# Antibody Fv replacements against a VHS domain-containing protein

The target was a VHS domain-containing protein from Euteleosteomorpha.

Target sequence: SNTGKSHFLTALEYATSSSLQSEDWALNMDICDIINETEEGPRDSYKAIKKRIVGNKNFREVMLALTVSVTFTSLIHHTFSFSS

Starting Fv, with each chain numbered sequentially: VH: DVQLQESGPSLVKPSQTLSLTCSVTGDPSIVMVYSWIRKFPGNRLEYMGYVVIDGNTKYNPSLKSRISITRDTSKNQYYLDLNSVTTEDTATYYCANTHRYYWGQGTLVTVSA VL: DIVLTQSPATLSVTPGNSVSLSCRASQSIEIVLHWYQQKSHESPRLLIKFASFLKSGIPSRFSGSGSGTDFTLSINSVETEDFGMYFCQQVPSSNKTFGGGTKLEIK

All structures were modeled, so every effect on binding is a prediction rather than a measurement.

## Heavy-chain T98K and light-chain E30N/V32S

Heavy-chain T98K with light-chain E30N/V32S was predicted to be strongly deleterious, leaving the starting design as the baseline. The original side chains had only grazed target Asp30, Tyr14 and Leu27, respectively. The candidate could not be placed reliably, and those marginal contacts did not explain why.

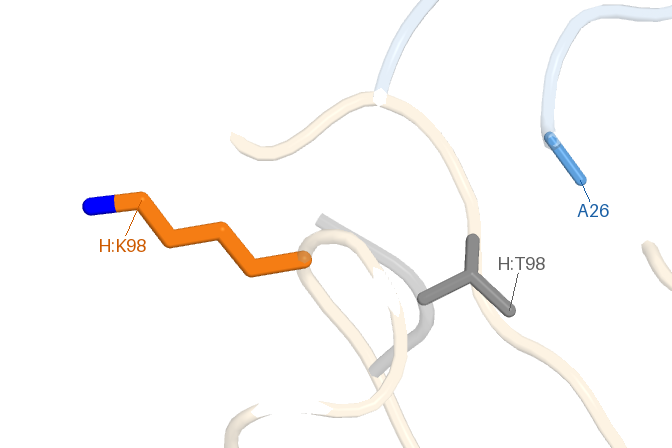
Heavy-chain T98K near target Ala26, with the old side chain gray, the new one orange and target residues blue. The close-ups each come from a single predicted structure, whose polar contacts are dashed; the text counts only contacts that most of the models share.

## Light-chain I31N/F50W

Light-chain I31N/F50W came out behind in the prediction. Asn31 added a hydrogen bond to the target His7 backbone, and Trp50 covered the same patch as Phe50: target Ala11, Leu27, Asp30, Ile31 and Ile34. However, light-chain His34 lost packing against target Asp30, as did heavy-chain Val31 against target Trp25. The larger ring may have shifted the fit, although it was not tested alone.

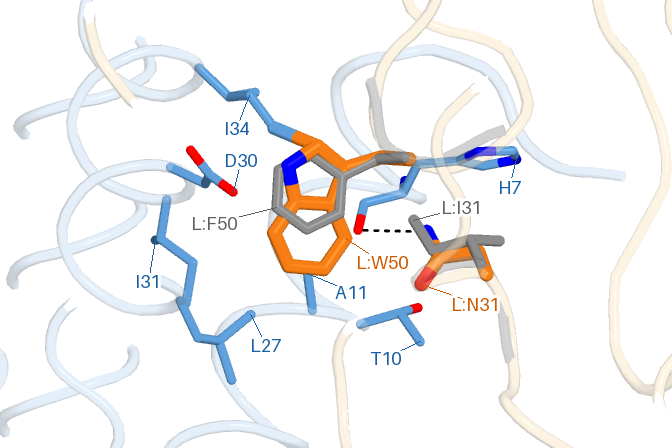
Light-chain I31N/F50W beside target His7, Thr10, Ala11, Leu27 and Ile34.

## Heavy-chain K58R/Y101F and light-chain F50V

The prediction put heavy-chain K58R/Y101F with light-chain F50V far behind, without a dependable binding orientation. Heavy-chain Lys58 had hydrogen-bonded to target Ser22 and the Glu23 backbone, whereas Tyr101 had made no stable contact. Valine was plausibly too small to cover the largely hydrophobic patch beneath light-chain Phe50.

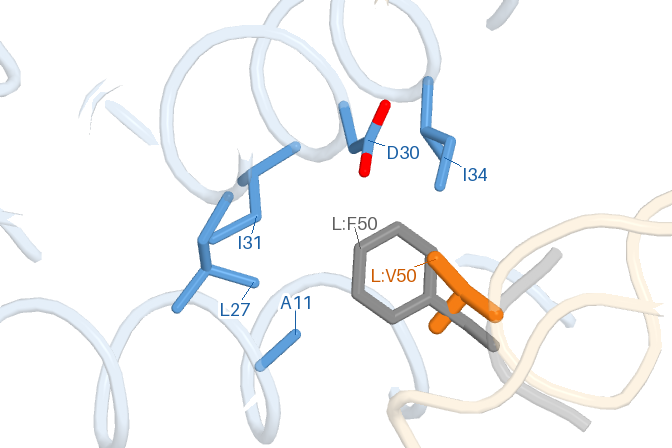
Light-chain F50V facing target Ala11, Leu27, Asp30, Ile31 and Ile34.

## Heavy-chain K58N and light-chain S93Y

Heavy-chain K58N with light-chain S93Y was predicted to be deleterious. Asn58 lost the lysine's hydrogen bonds to target Ser22 and Glu23, probably because its shorter side chain could not reach that loop. Light-chain position 93 made no lasting contact with either side chain, and heavy-chain Val31 slipped off target Trp25.

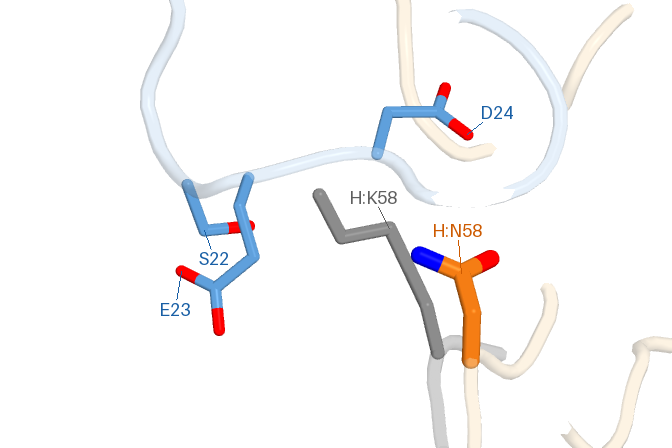
Heavy-chain K58N near target Ser22, Glu23 and Asp24.

## Heavy-chain S29Q and light-chain F50K/V91I

Combining heavy-chain S29Q with light-chain F50K/V91I was strongly deleterious in the prediction, and no convincing complex emerged. Heavy-chain Ser29 had not engaged the target, while light-chain Val91 had rested on target Leu27. Exchanging the light-chain Phe50 ring for a flexible, charged chain over hydrophobic residues was a likely contributor.

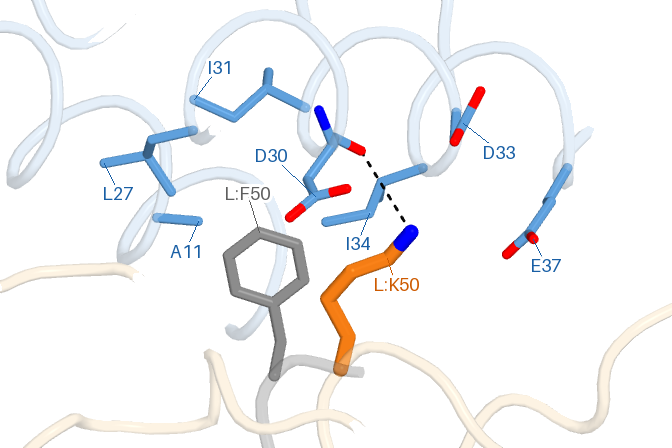
Light-chain F50K near target Leu27, Asp30, Asp33 and Ile34.

## Heavy-chain Y50V/T98F and light-chain V32I

Heavy-chain Y50V/T98F with light-chain V32I came out far behind, with its predicted position uncertain. Heavy-chain Tyr50 had packed against target Trp25 and Ala26 and hydrogen-bonded to the Trp25 backbone, which a valine side chain cannot do. The other replaced residues had been marginal contacts, and the effects could not be separated.

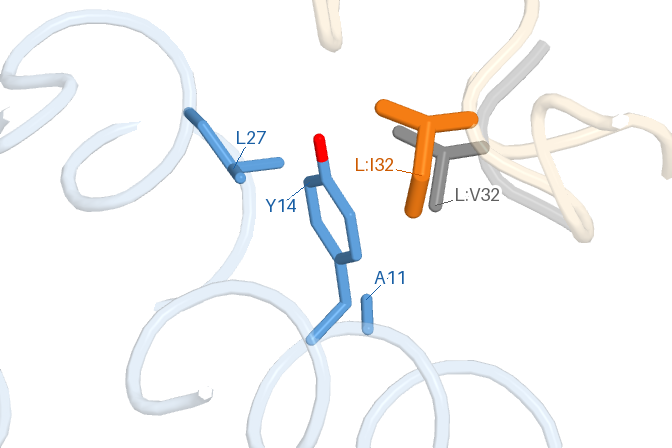
Light-chain V32I near target Ala11, Tyr14 and Leu27.

## Heavy-chain Y50L/Y101N and light-chain S93M

A strongly deleterious effect was predicted for heavy-chain Y50L/Y101N with light-chain S93M, which did not dock reliably. Of the replaced residues, only heavy-chain Tyr50 had steadily touched the target. Leucine offered hydrophobic bulk but neither ring nor hydroxyl, suggesting that greasiness alone was insufficient beside target Trp25.

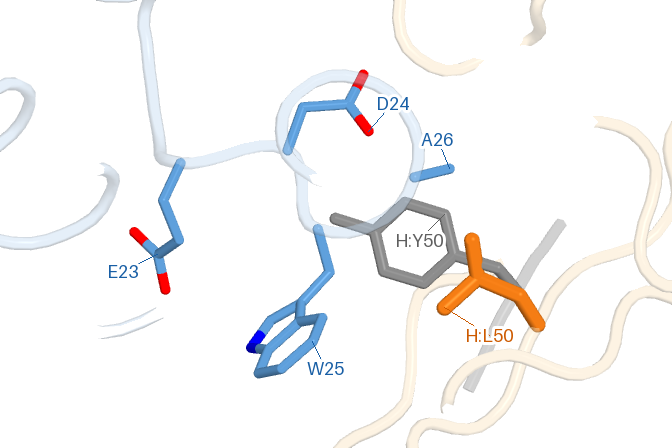
Heavy-chain Y50L near target Glu23, Asp24, Trp25 and Ala26.

## Heavy-chain V31R/Y101D

Heavy-chain V31R/Y101D was predicted to be beneficial and became the baseline. Neither new side chain held a steady contact, and Val31's packing on target Trp25 and Met29 disappeared. Instead, heavy-chain Met32 and His99 gained packing on target Met29 and Asp30, respectively, and light-chain Lys49 reached target Ile34. The benefit therefore appeared indirect, perhaps through repositioned loops, and could not be assigned to either replacement.

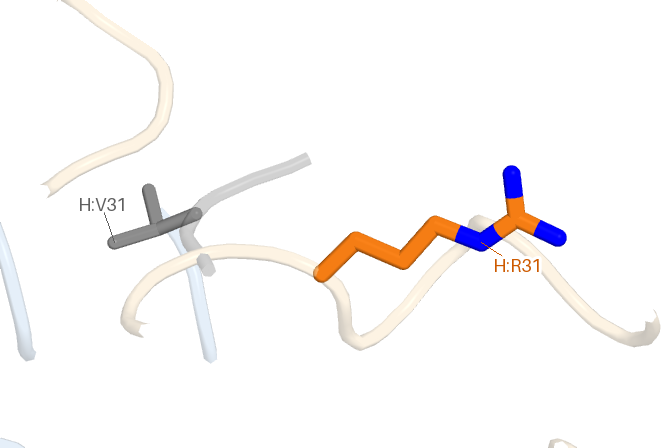
Heavy-chain V31R, with the old binder laid onto the new pose and no target residue close enough to draw.

## Heavy-chain V52Y and light-chain I31N/S52Q

Heavy-chain V52Y with light-chain I31N/S52Q was neutral in the prediction and was not retained. Heavy-chain Tyr52 packed on target Trp25, as valine had. At target His7, light-chain Asn31 traded packing for a backbone hydrogen bond, while Gln52 kept the serine's hydrogen bond and added packing. Heavy-chain Met32 left target Met29, so gains and losses may have canceled.

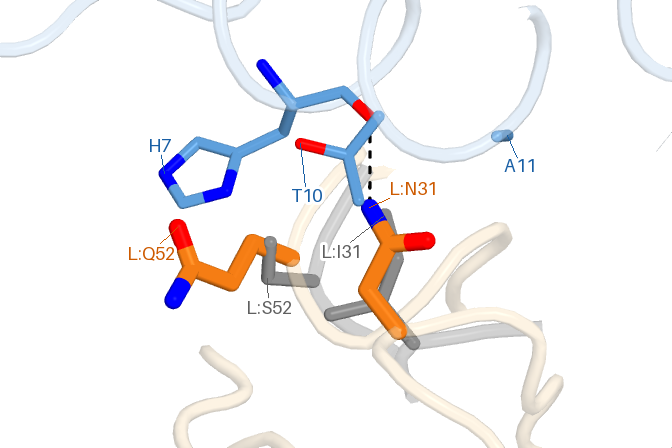
Light-chain I31N/S52Q beside target His7, Thr10 and Ala11.

## Heavy-chain I30L and light-chain F50Y

Heavy-chain I30L with light-chain F50Y fell far behind in the prediction, yielding no trustworthy pose. Heavy-chain Ile30 had packed on target His78. Tyrosine would bring a polar hydroxyl into the patch covered by light-chain Phe50, a possible cost that this pairing could not isolate.

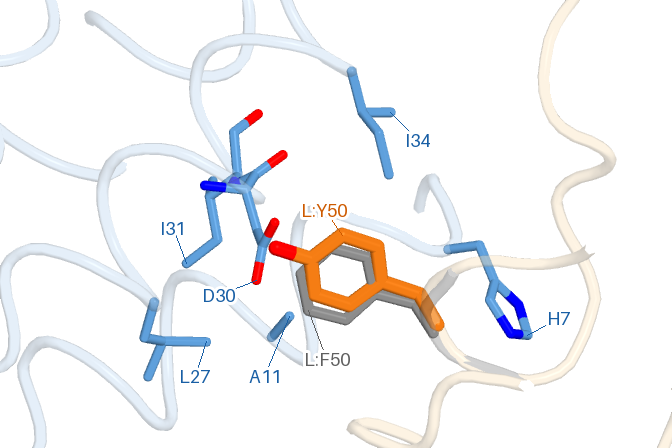
Light-chain F50Y laid onto the earlier design's pose, near target Ala11, Leu27, Asp30 and Ile34.

## Heavy-chain S29A

Heavy-chain S29A was predicted to be neutral, so the baseline stood. Serine had brushed target His78 and Phe82, and alanine brushed only His78, while heavy-chain Val33 gained packing on target Met29. The hydroxyl apparently contributed little at this edge of the interface.

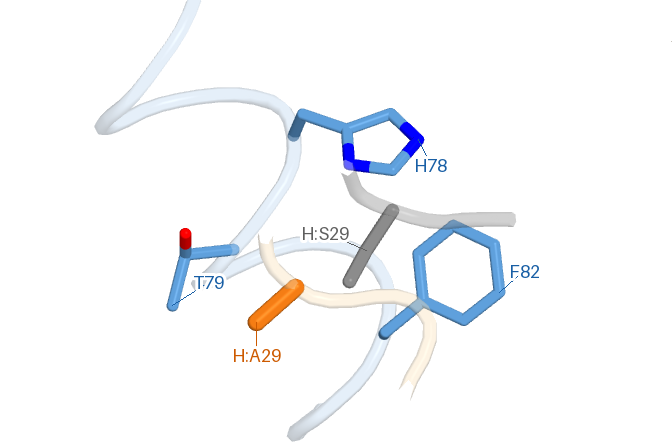
Heavy-chain S29A near target His78, Thr79 and Phe82.

## Light-chain E30H

Light-chain E30H came out level with the baseline in the prediction and was set aside. Glutamate had skimmed target Thr10 and Tyr14, whereas histidine packed against Tyr14. This peripheral ring contact seemed to add little.

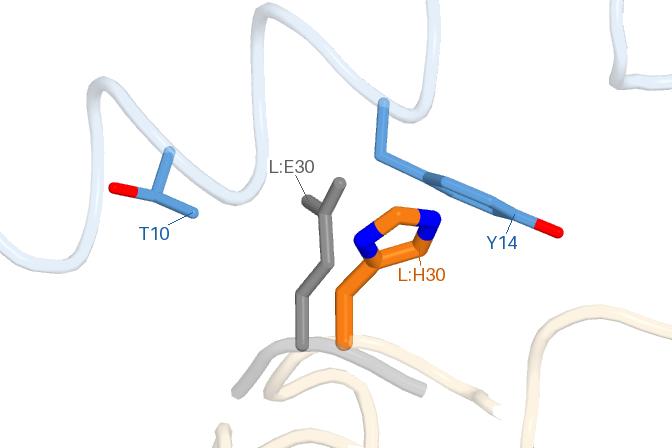
Light-chain E30H beside target Thr10 and Tyr14.

## Light-chain V32L

Light-chain V32L came out ahead in the prediction and was carried forward. Valine had scarcely reached target Leu27, but leucine packed against target Ala11 and Tyr14. Light-chain Val91 lost contact with target Leu27, while heavy-chain Met32 gained target Ser74 and His78, and heavy-chain Val33 gained target Met29. Leucine's extra reach and more distal branch probably filled space along the target helix.

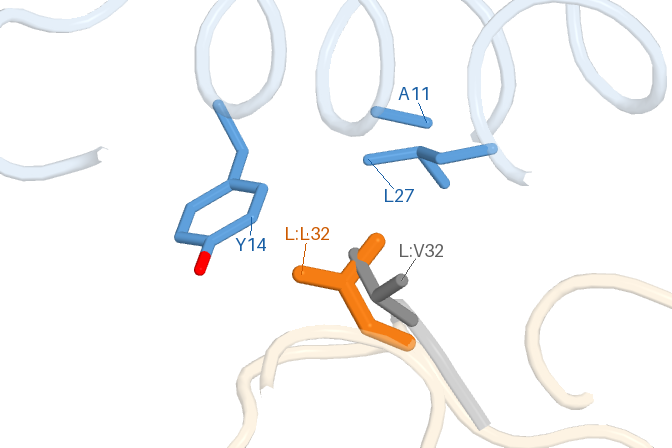
Light-chain V32L beside target Ala11, Tyr14 and Leu27.

## Heavy-chain I53F and light-chain I31V/F53Y

Heavy-chain I53F with light-chain I31V/F53Y was predicted to be beneficial and became the new baseline. Heavy-chain Phe53 packed on target Trp25, whereas isoleucine had only grazed target His78. Light-chain Val31 preserved packing on target His7 and Thr10.

Light-chain Phe53 had lain against target Gly4, Ile34 and Thr38. Tyrosine kept Ile34, packed on target His7 and Phe8, and hydrogen-bonded to their backbone. Elsewhere, light-chain Glu30 gained target Thr10, and heavy-chain Met32 lost its packing contacts. Both new aromatics plausibly helped, but neither was tested separately.

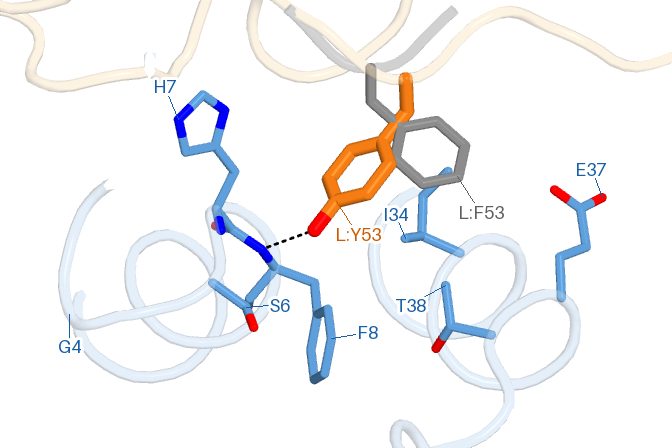
Light-chain F53Y among target Gly4, His7, Phe8, Ile34 and Thr38.

## Light-chain F50Y

Alone, light-chain F50Y was predicted to be strongly deleterious and was not kept. Tyrosine hydrogen-bonded to target Asp30 but lost packing on target Ile31. Target Asp33 lost its hydrogen bond with heavy-chain His99 and its salt bridge with light-chain Lys49, and light-chain His34 lost packing on target Asp30. New contacts from heavy-chain Arg100 to target Asp33 and light-chain Tyr53 to target Glu37 did not compensate. Accommodating the hydroxyl probably disturbed the neighboring polar network.

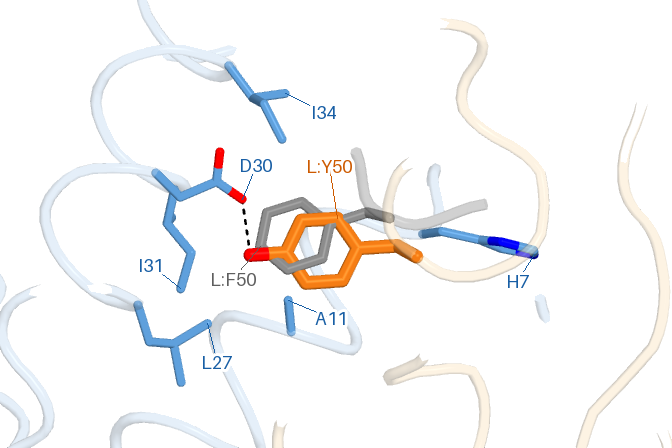
Light-chain F50Y beside target Leu27, Asp30, Ile31 and Ile34.

## Heavy-chain R31Y/Y50S and light-chain K49R

Heavy-chain R31Y/Y50S with light-chain K49R came out behind in the prediction. Heavy-chain Tyr31 hydrogen-bonded to target Ser74, and light-chain Arg49 kept the salt bridges to target Asp30 and Asp33 but lost packing on Ile34. Heavy-chain Ser50 gave up the tyrosine's hold on target Trp25 and Ala26, a likely cost. Heavy-chain Asp54 also approached the like-charged target Glu23.

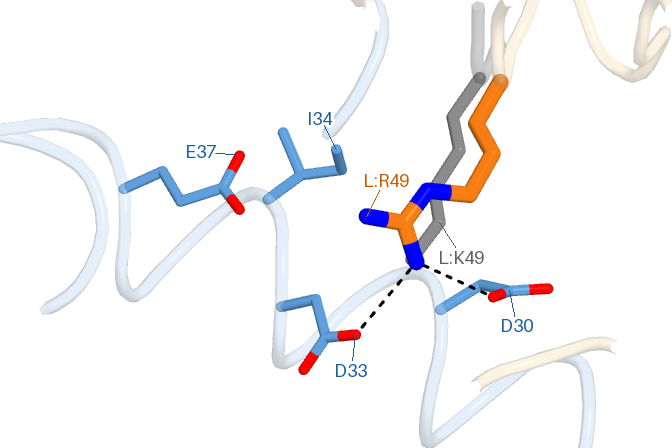
Light-chain K49R near target Asp30, Asp33, Ile34 and Glu37.

## Final design and target preferences

The best design carried heavy-chain V31R/I53F/Y101D and light-chain I31V/V32L/F53Y. It came out far ahead of the start in the prediction, with a confidently modeled interface.

Final sequence: VH: DVQLQESGPSLVKPSQTLSLTCSVTGDPSIRMVYSWIRKFPGNRLEYMGYVVFDGNTKYNPSLKSRISITRDTSKNQYYLDLNSVTTEDTATYYCANTHRDYWGQGTLVTVSA VL: DIVLTQSPATLSVTPGNSVSLSCRASQSIEVLLHWYQQKSHESPRLLIKFASYLKSGIPSRFSGSGSGTDFTLSINSVETEDFGMYFCQQVPSSNKTFGGGTKLEIK

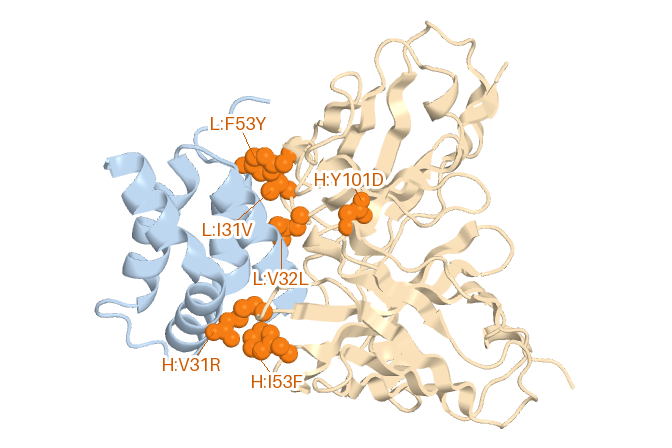
The final complex, with the target pale blue, the binder pale orange and side chains that differ from the start as orange spheres.

The predictions favored hydrophobic cover in two regions. Light-chain Phe50 covered target Ala11, Leu27, Ile31 and Ile34, flanked by light-chain Leu32 against target Tyr14 and light-chain Tyr53 against target His7 and Phe8. Heavy-chain Val33, Tyr50, Val52 and Phe53 surrounded target Trp25. Both tyrosines combined ring packing with hydrogen bonds to the target backbone.

The favored design also met the target's acidic residues with basic or hydrogen-bonding side chains. Light-chain His34 and Lys49 and heavy-chain His99 and Arg100 engaged target Asp30 or Asp33. Light-chain Lys96 paired with target Asp24, and heavy-chain Lys58 reached target Ser22 and Glu23.

The predictions argued against replacing light-chain Phe50, heavy-chain Tyr50 or heavy-chain Lys58. Every candidate that did so fell behind, although only light-chain F50Y was tested alone. An added hydrogen bond was no guarantee of predicted benefit, particularly where established packing and salt bridges were lost.